Substitutions in a nanobody against a bacterial helix-turn-helix domain protein

The starting design was a nanobody of 115 residues that had no well-defined position on its target, a bacterial helix-turn-helix domain protein. All structures and outcomes here were predicted by a model, and none was measured.

The target sequence: MTEFQQQFSKRLKEIRIASGLSQEEFAEAVGVAPKTVSYWENGHNAISFNKLPVMANALGIPIYKLFVFTDSLTKNSNQDIMEFLSSMTEKERLTVLAVIKAILMLK

The starting nanobody: QLQLVESGGGLVQAGGSMRLSCAASRNLDNIRMGWHRQAPGKQRELVAKILVTFTGYADSVKGRFTISRDNTKNTVYLQMNSLKVEDTAVYYCAATDVAELEEYWGQGTQVTVSS

This is the structural model for those sequences.
């Protein structure tokens, strides 16, 4: 299980708990079994990309908020960002930059 | 950052109806809304919650209470029907920003149900 999977699983659980949805309620909203939500939150199962919009919708958040891993940031956040960007294709980097710009304009 | 103001409480006879309102100081995007109540000498308890289209209720109020929201007015409502003396409590509006993990509370409104 990758560190990214661990971070995502923790973030998902945090947001679900804050939303006041039980695992059963969230599972119903997303269209999966409650056991599937438990696996997602414990990092034991891969999450299909087509489930991300449904999860965000059920939680009432924009999809990018699923990836704001506040407790995973290091003291070298610029280095972490550069490492993520260097592993991406140019198309992926342009998409990430568009998201960053949108976040900054909300300020 | 988010201010909540409850209104609509007061005195009502058992079997009657009442509607509580909770006005928020900003839009309710990304916000889980709820109503809680605290009777004298008891712990505060969740009564109803609403997030996006999902609603949930305490067993003691199912079928009698209905939570709803009007995003154009940044307002959440609690319709309380078939009121019982046991429903007497201070009712609090609560909001959780589920993305930022922040929680906000109103000051409460008294609901008194007389027999």
């Amino acid at each position: 299980m990758t560190e990214f999977q661990q971070q995502f699983s923790k973030r998902l659980k945090e947001i679900r708990i804050a939303s006041g949805l039980s695992q059963e309620e969230f599972a119903e909203a997303v269209g999966v079994a409650p056991k599937t939500v438990s696996y997602w939150e414990n990092g034991h199962n891969a999450i299909s990309f087509n489930k991300l919009p449904v999860m965000a919708n059920a939680l009432g958040i924009p999809i990018y908020k699923l990836f704001v891993f506040t407790d995973s940031l290091t003291k070298n956040s610029n280095q972490d960002i550069m490492e993520f960007l260097s592993s991406m294709t140019e198309k992926e980097r342009l998409t990430v930059l568009a998201v960053i710009k949108a976040i900054l304009m909300l300020k | 950052q988010l201010q909540l103001v409850e209104s609509g409480g007061g005195l009502v006879q058992a079997g009657g109806s009442m509607r509580l309102s909770c006005a928020a100081s900003r839009n309710l995007d990304n916000i889980r809304m709820g109503w809680h109540r605290q009777a004298p000498g008891k712990q505060r308890e969740l009564v109803a919650k609403i997030l996006v289209t999902f609603t949930g209720y305490a067993d003691s109020v199912k079928g009698r209470f209905t939570i709803s929201r009007d995003n154009t007015k940044n307002t959440v409502y609690l319709q309380m029907n078939s009121l019982k003396v046991e429903d007497t409590a201070v009712y609090y509006c609560a909001a959780t920003d589920v993305a930022e993990l922040e929680e906000y509370w109103g000051q409460g409104t008294q609901v008194t149900v007389s027999s």

Each candidate was built from the best design so far, the reference, and compared with it. Substitutions always belong to the nanobody, whose binding loops are CDR1, CDR2 and CDR3. Numbering runs sequentially along each chain and follows no antibody scheme.

1. The first candidate carried E100P and L101M in CDR3, and it scored below the starting design. Proline removed a charge and restricted the backbone, while methionine replaced a branched side chain with a flexible one. Neither design could be placed reliably, so contacts offered no explanation.

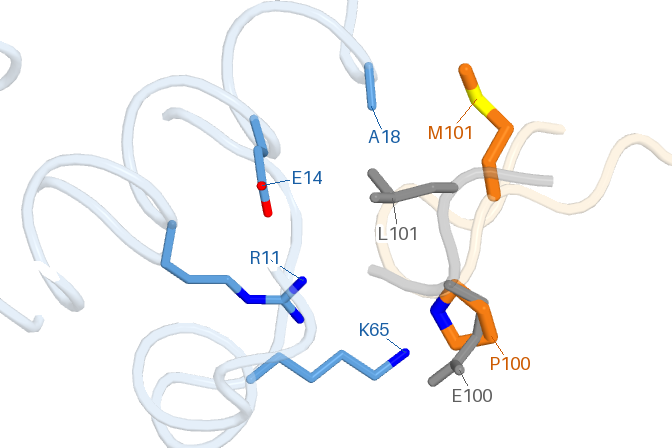
E100P and L101M near target R11, E14, A18 and K65, with old side chains in gray, new ones in orange and target residues in blue. Throughout, dashed lines are the polar contacts of just the one model drawn; only those that persist from model to model count as bonds in the text.

2. Pairing F54Y in CDR2 with L101K in CDR3 was predicted to be deleterious. With an added hydroxyl and a new positive charge, the nanobody still had no settled position, and the starting design remained the reference.

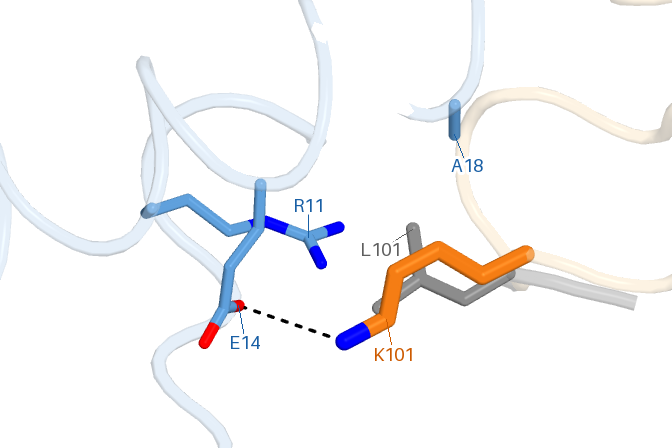
L101K beside target R11, E14 and A18.

3. With N30E in CDR1 and V98I in CDR3, the modelled interface improved. The nanobody now took a definite position. Its E30 lay against target I61, P62 and K65, forming a salt bridge with the lysine, while its I98 met I15, A18 and S19 on a target helix. Charge pairing and extra hydrophobic surface were both plausible contributors, though their effects could not be separated. Both substitutions were carried forward.

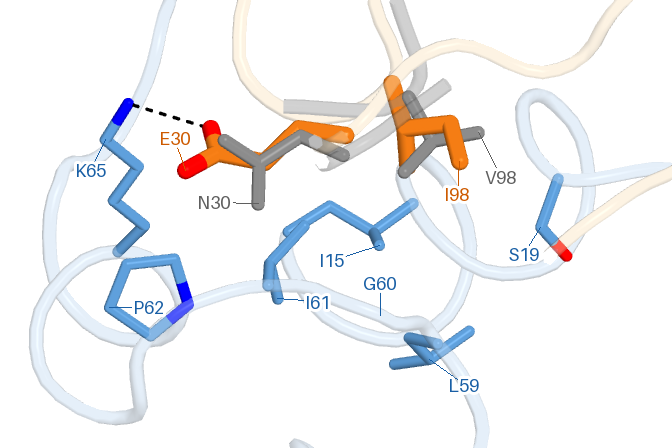
N30E and V98I with target I15, S19, I61, P62 and K65.

4. The candidate with E30I and L101R scored far below this new reference. Nanobody E30 had paired with target K65, and nanobody L101 had rested against target E14; now the complex was no longer well defined. Isoleucine could not keep the salt bridge, and any attraction between the new arginine and target E14 evidently failed to compensate.

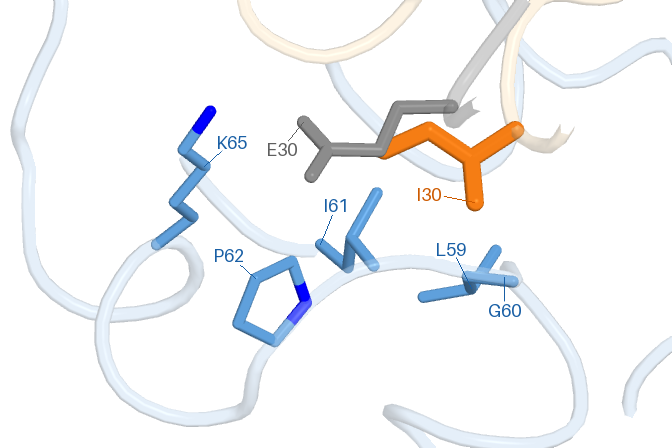
E30I, overlaid on the earlier design's pose, near target I61, P62 and K65.

5. E30D together with L101T was predicted to be severely damaging. The model could no longer place the nanobody reliably, even though aspartate preserved the negative charge. The shorter acid may have reached target K65 poorly, or threonine may have offered too little surface beside target E14.

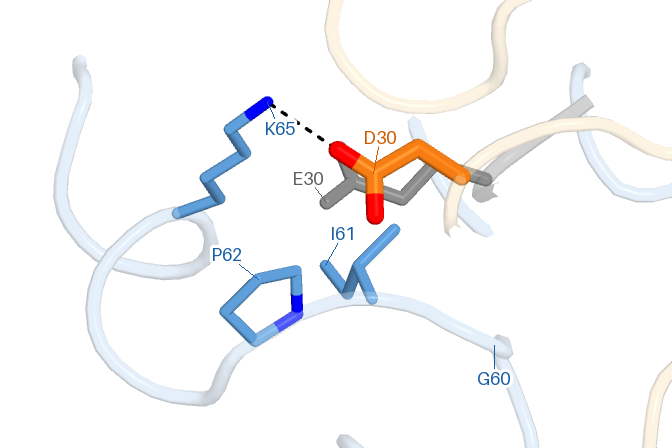
E30D beside target G60, I61, P62 and K65.

6. Two CDR2 substitutions, L51V and F54Y, gave a candidate superior by the score. Leucine had touched only target S19, whereas the smaller valine also met target L21. Phenylalanine had lain against target L21 and A29; tyrosine lay against target L21 and E25 and hydrogen-bonded to that glutamate, a suitable partner for its hydroxyl. Elsewhere, nanobody K49 gained packing against target G20, and nanobody I98 against target I61. Nanobody E30 lost its packing on target K65 but kept the salt bridge. The spread of changes suggested a small resettling of the loops. Both substitutions were kept.

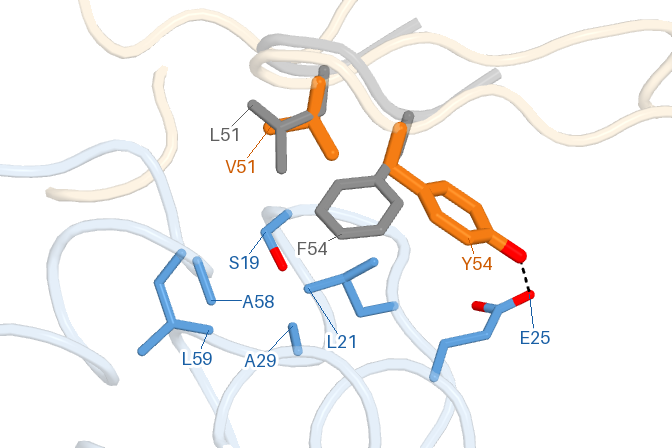
L51V and F54Y among target S19, L21, E25 and A29.

7. R32T in CDR1, combined with Y54N, scored below the reference. Threonine kept the arginine's contact with target S19 but lost target G20, and asparagine made no lasting contact where tyrosine had engaged target L21 and E25. Losing the ring was a likely cost. New packing of nanobody E30 on target K65, and of nanobody I98 on target L59, did not make up the difference.

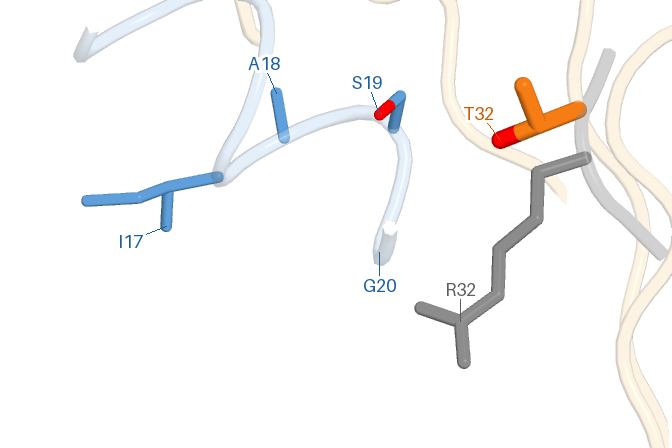
R32T next to target I17, A18, S19 and G20.

8. When R32K was paired with K49P, the modelled interface deteriorated. Lysine at position 32 touched target S19 and G20 just as arginine had. Nanobody K49, however, had supplied a hydrogen bond to the backbone of target G20 and a salt bridge to target E25, and proline could make neither. Nanobody V51 also came away from target S19 and L21, which pointed to a disturbed CDR2 as the probable cause.

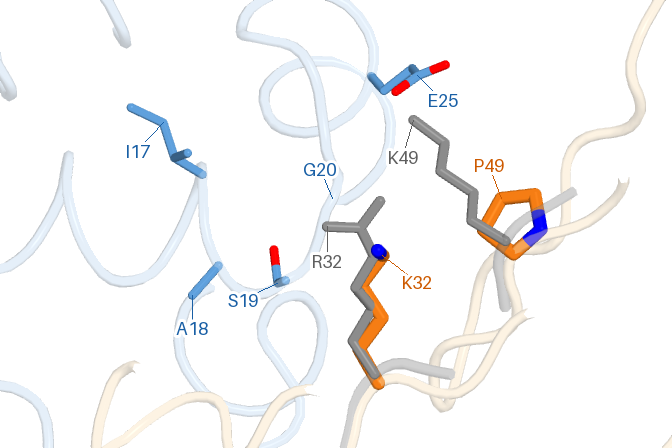
R32K and K49P with target S19, G20 and E25.

9. The combination of E30S and K49T was far inferior by the score. Short, neutral side chains replaced the partners of target K65 and E25, and the nanobody lost its defined position. This fitted a role for the salt bridges in orienting it, without showing which mattered more.

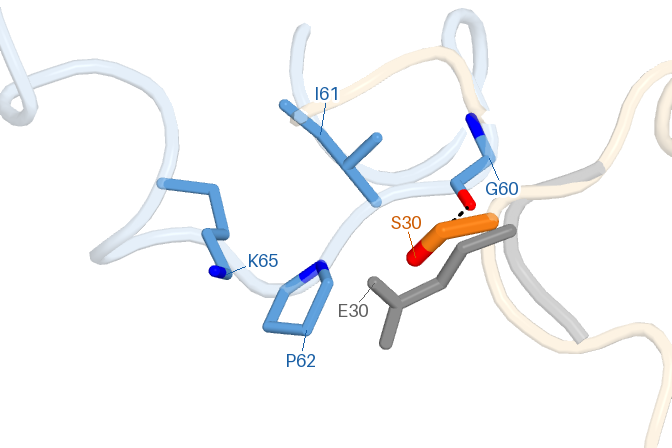
E30S near target G60, I61, P62 and K65.

10. R32A and V52A were together predicted to be beneficial. Alanine at position 32 retained target S19 and gave up target G20, while position 52 only grazed target N57, A58 and G60, before and after. The contacts did not explain the gain, although small side chains may have been easier to accommodate. This candidate became the reference.

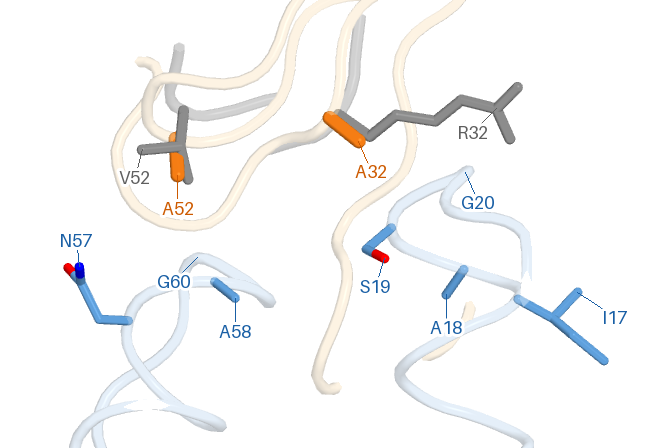
R32A and V52A with target S19, G20, N57, A58 and G60.

11. The candidate carrying I31Y in CDR1 and A99P in CDR3 scored above the reference. Neither residue at position 31 held a steady contact. Proline preserved the alanine's backbone hydrogen bond to target R11 and its contact with target K65, and added target I61, a hydrophobic partner for its ring. It may also have stiffened the loop, though a contribution from I31Y could not be excluded. Nanobody V51 gained target L59 and nanobody L101 gained target I15, while nanobody Y54 lost its hydrogen bond to target E25 and nanobody I98 left target A18. Both substitutions went forward.

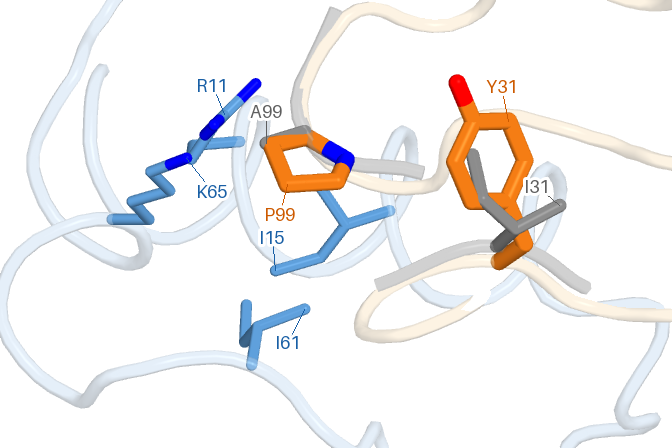
I31Y and A99P with target R11, I15, I61 and K65.

12. With V51I and P99Q, the modelled interface deteriorated sharply. No dependable placement remained. Valine had fitted against target S19, L21 and L59, where an extra carbon on a beta-branched side chain may have sat awkwardly. Glutamine, for its part, gave up the ring that had met target I61 and K65.

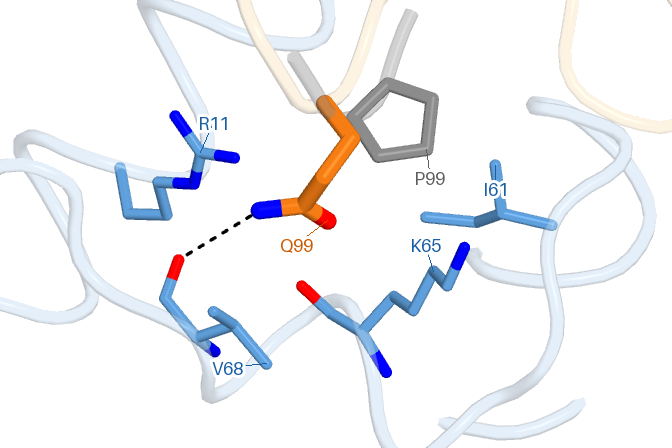
P99Q beside target R11, I61, K65 and V68.

13. T96S and L101W, both in CDR3, were predicted to be strongly deleterious. Threonine had touched target A18 and leucine target E14 and I15, but the new complex was too uncertain to read. Either the missing methyl group or the bulky indole beside the helix could have spoiled the fit.

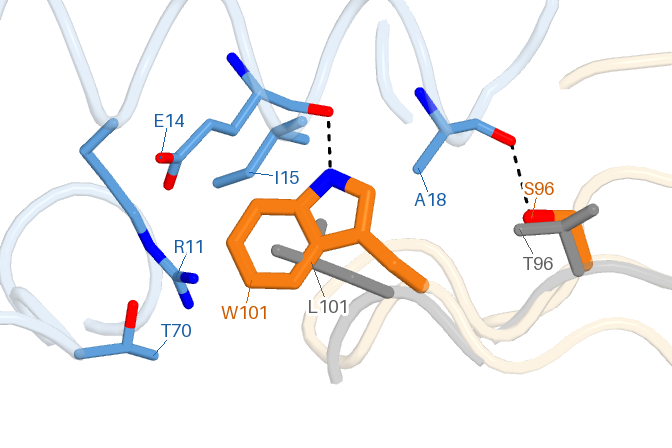
T96S and L101W near target R11, E14, I15 and A18.

14. A32K with V51I scored far below the reference. Both enlarged side chains that had touched target S19, and the nanobody no longer settled in place, which suggested crowding. V51I had now appeared in two large setbacks, but never alone.

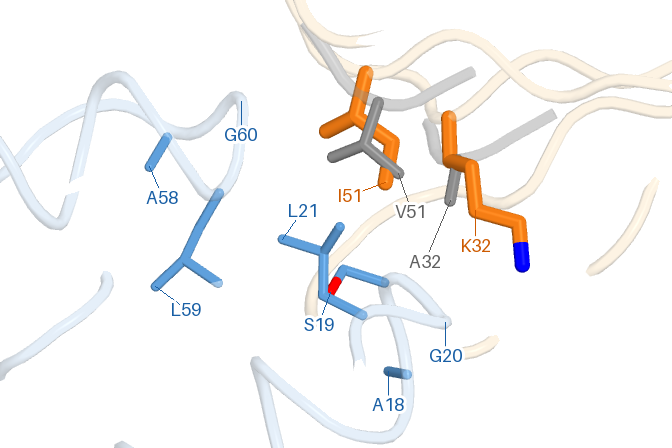
A32K and V51I around target S19, G20, L21 and L59.

15. The candidate with A52L and L101F was markedly inferior by the score. It stayed in place, with leucine pressing on target G60, which alanine had only brushed. Phenylalanine kept target E14 and I15 and added target A18. The contacts did not account for the decline: touching more of the target had not produced a better prediction.

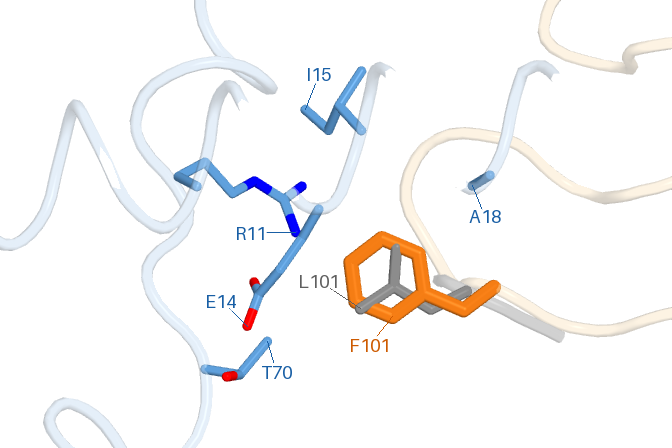
L101F beside target R11, E14, I15 and A18.

16. I98L plus P99E was predicted to be highly damaging. Leucine kept target I15, S19 and I61 and added target A18, which nanobody L101 also reached. Glutamate retained the backbone hydrogen bond to target R11 and formed a salt bridge with target K65, but lost target I61. Proline's rigidity or isoleucine's shape may have been worth more than the new charge pair.

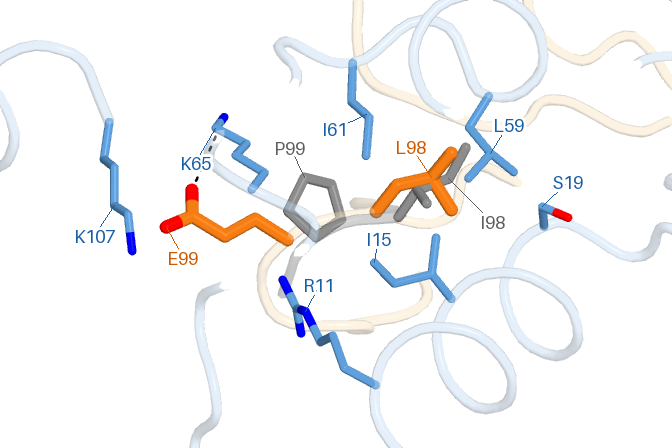
I98L and P99E among target R11, I15, S19, I61 and K65.

17. Introducing A32D and I98Y made the modelled interface deteriorate greatly. The nanobody's position became uncertain. Aspartate brought a charge where alanine had sat against target S19, and tyrosine may have been too large for the space between target I15, S19 and I61.

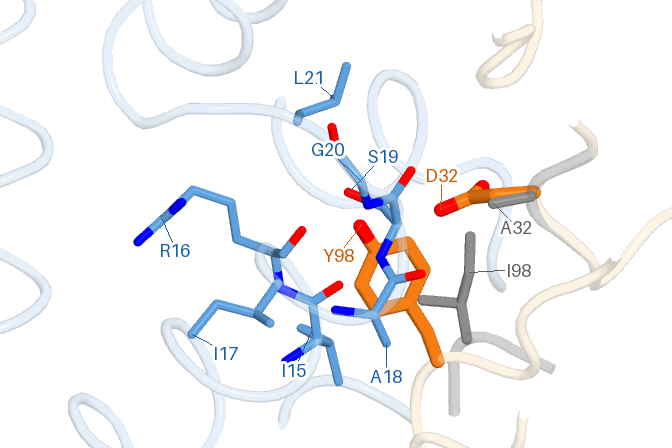
A32D and I98Y, overlaid on the earlier design's pose, near target I15, A18, S19 and G20.

18. T96I with L101G scored far below the reference. Isoleucine touched target A18 as threonine had, but glycine lost target E14 and I15 and only skimmed target A18. Nanobody I98 also lost target I15, so uncovering that hydrophobic residue was a likely cost.

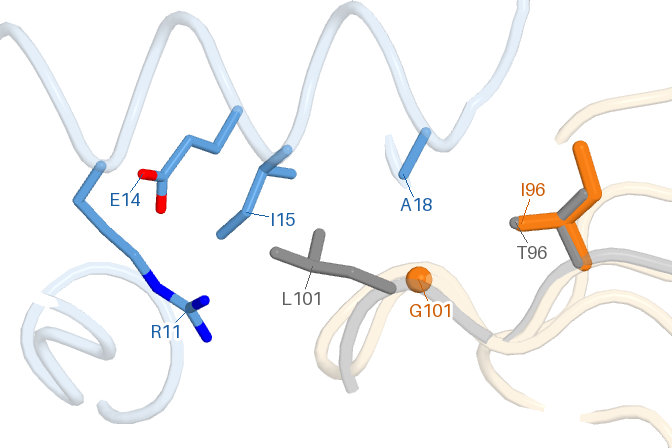
T96I and L101G with target R11, E14, I15 and A18.

The best design overall was candidate 11, which combined N30E, I31Y, R32A, L51V, V52A, F54Y, V98I and A99P. It scored far above the start, and its interface was predicted with confidence.

Its sequence: QLQLVESGGGLVQAGGSMRLSCAASRNLDEYAMGWHRQAPGKQRELVAKIVATYTGYADSVKGRFTISRDNTKNTVYLQMNSLKVEDTAVYYCAATDIPELEEYWGQGTQVTVSS

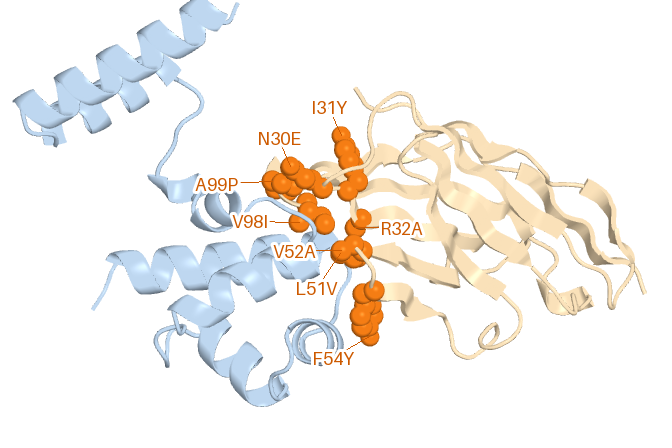
The whole final complex, with the target in pale blue, the nanobody in pale orange and side chains that differ from the start as orange spheres.

Because substitutions came in pairs, the preferences at single positions remained inferences. In CDR3, the predictions favored medium-sized hydrophobic side chains: isoleucine at 98 against target I15, S19 and I61, and leucine at 101 against target E14 and I15. Every candidate that replaced that leucine scored below its reference. Proline at 99 met target I61 and K65 while its backbone bonded to target R11, and threonine at 96 covered target A18.

In the other loops, the predictions favored complementary charges, with glutamate at 30 for target K65 and lysine at 49 for target E25 and the backbone of target G20. Valine suited position 51, against target S19, L21 and L59. Tyrosine suited 54, where it lay on target L21 and E25 and, in the final model, hydrogen-bonded to target E28. Alanine was enough at 32 and 52.

The predictions argued against removing or shortening the charged partners, stripping the side chains at 54 or 101, and adding bulk at 32, 51, 52, 98 or 101. On this target, they favored a compact, well-matched fit over simply making more contacts.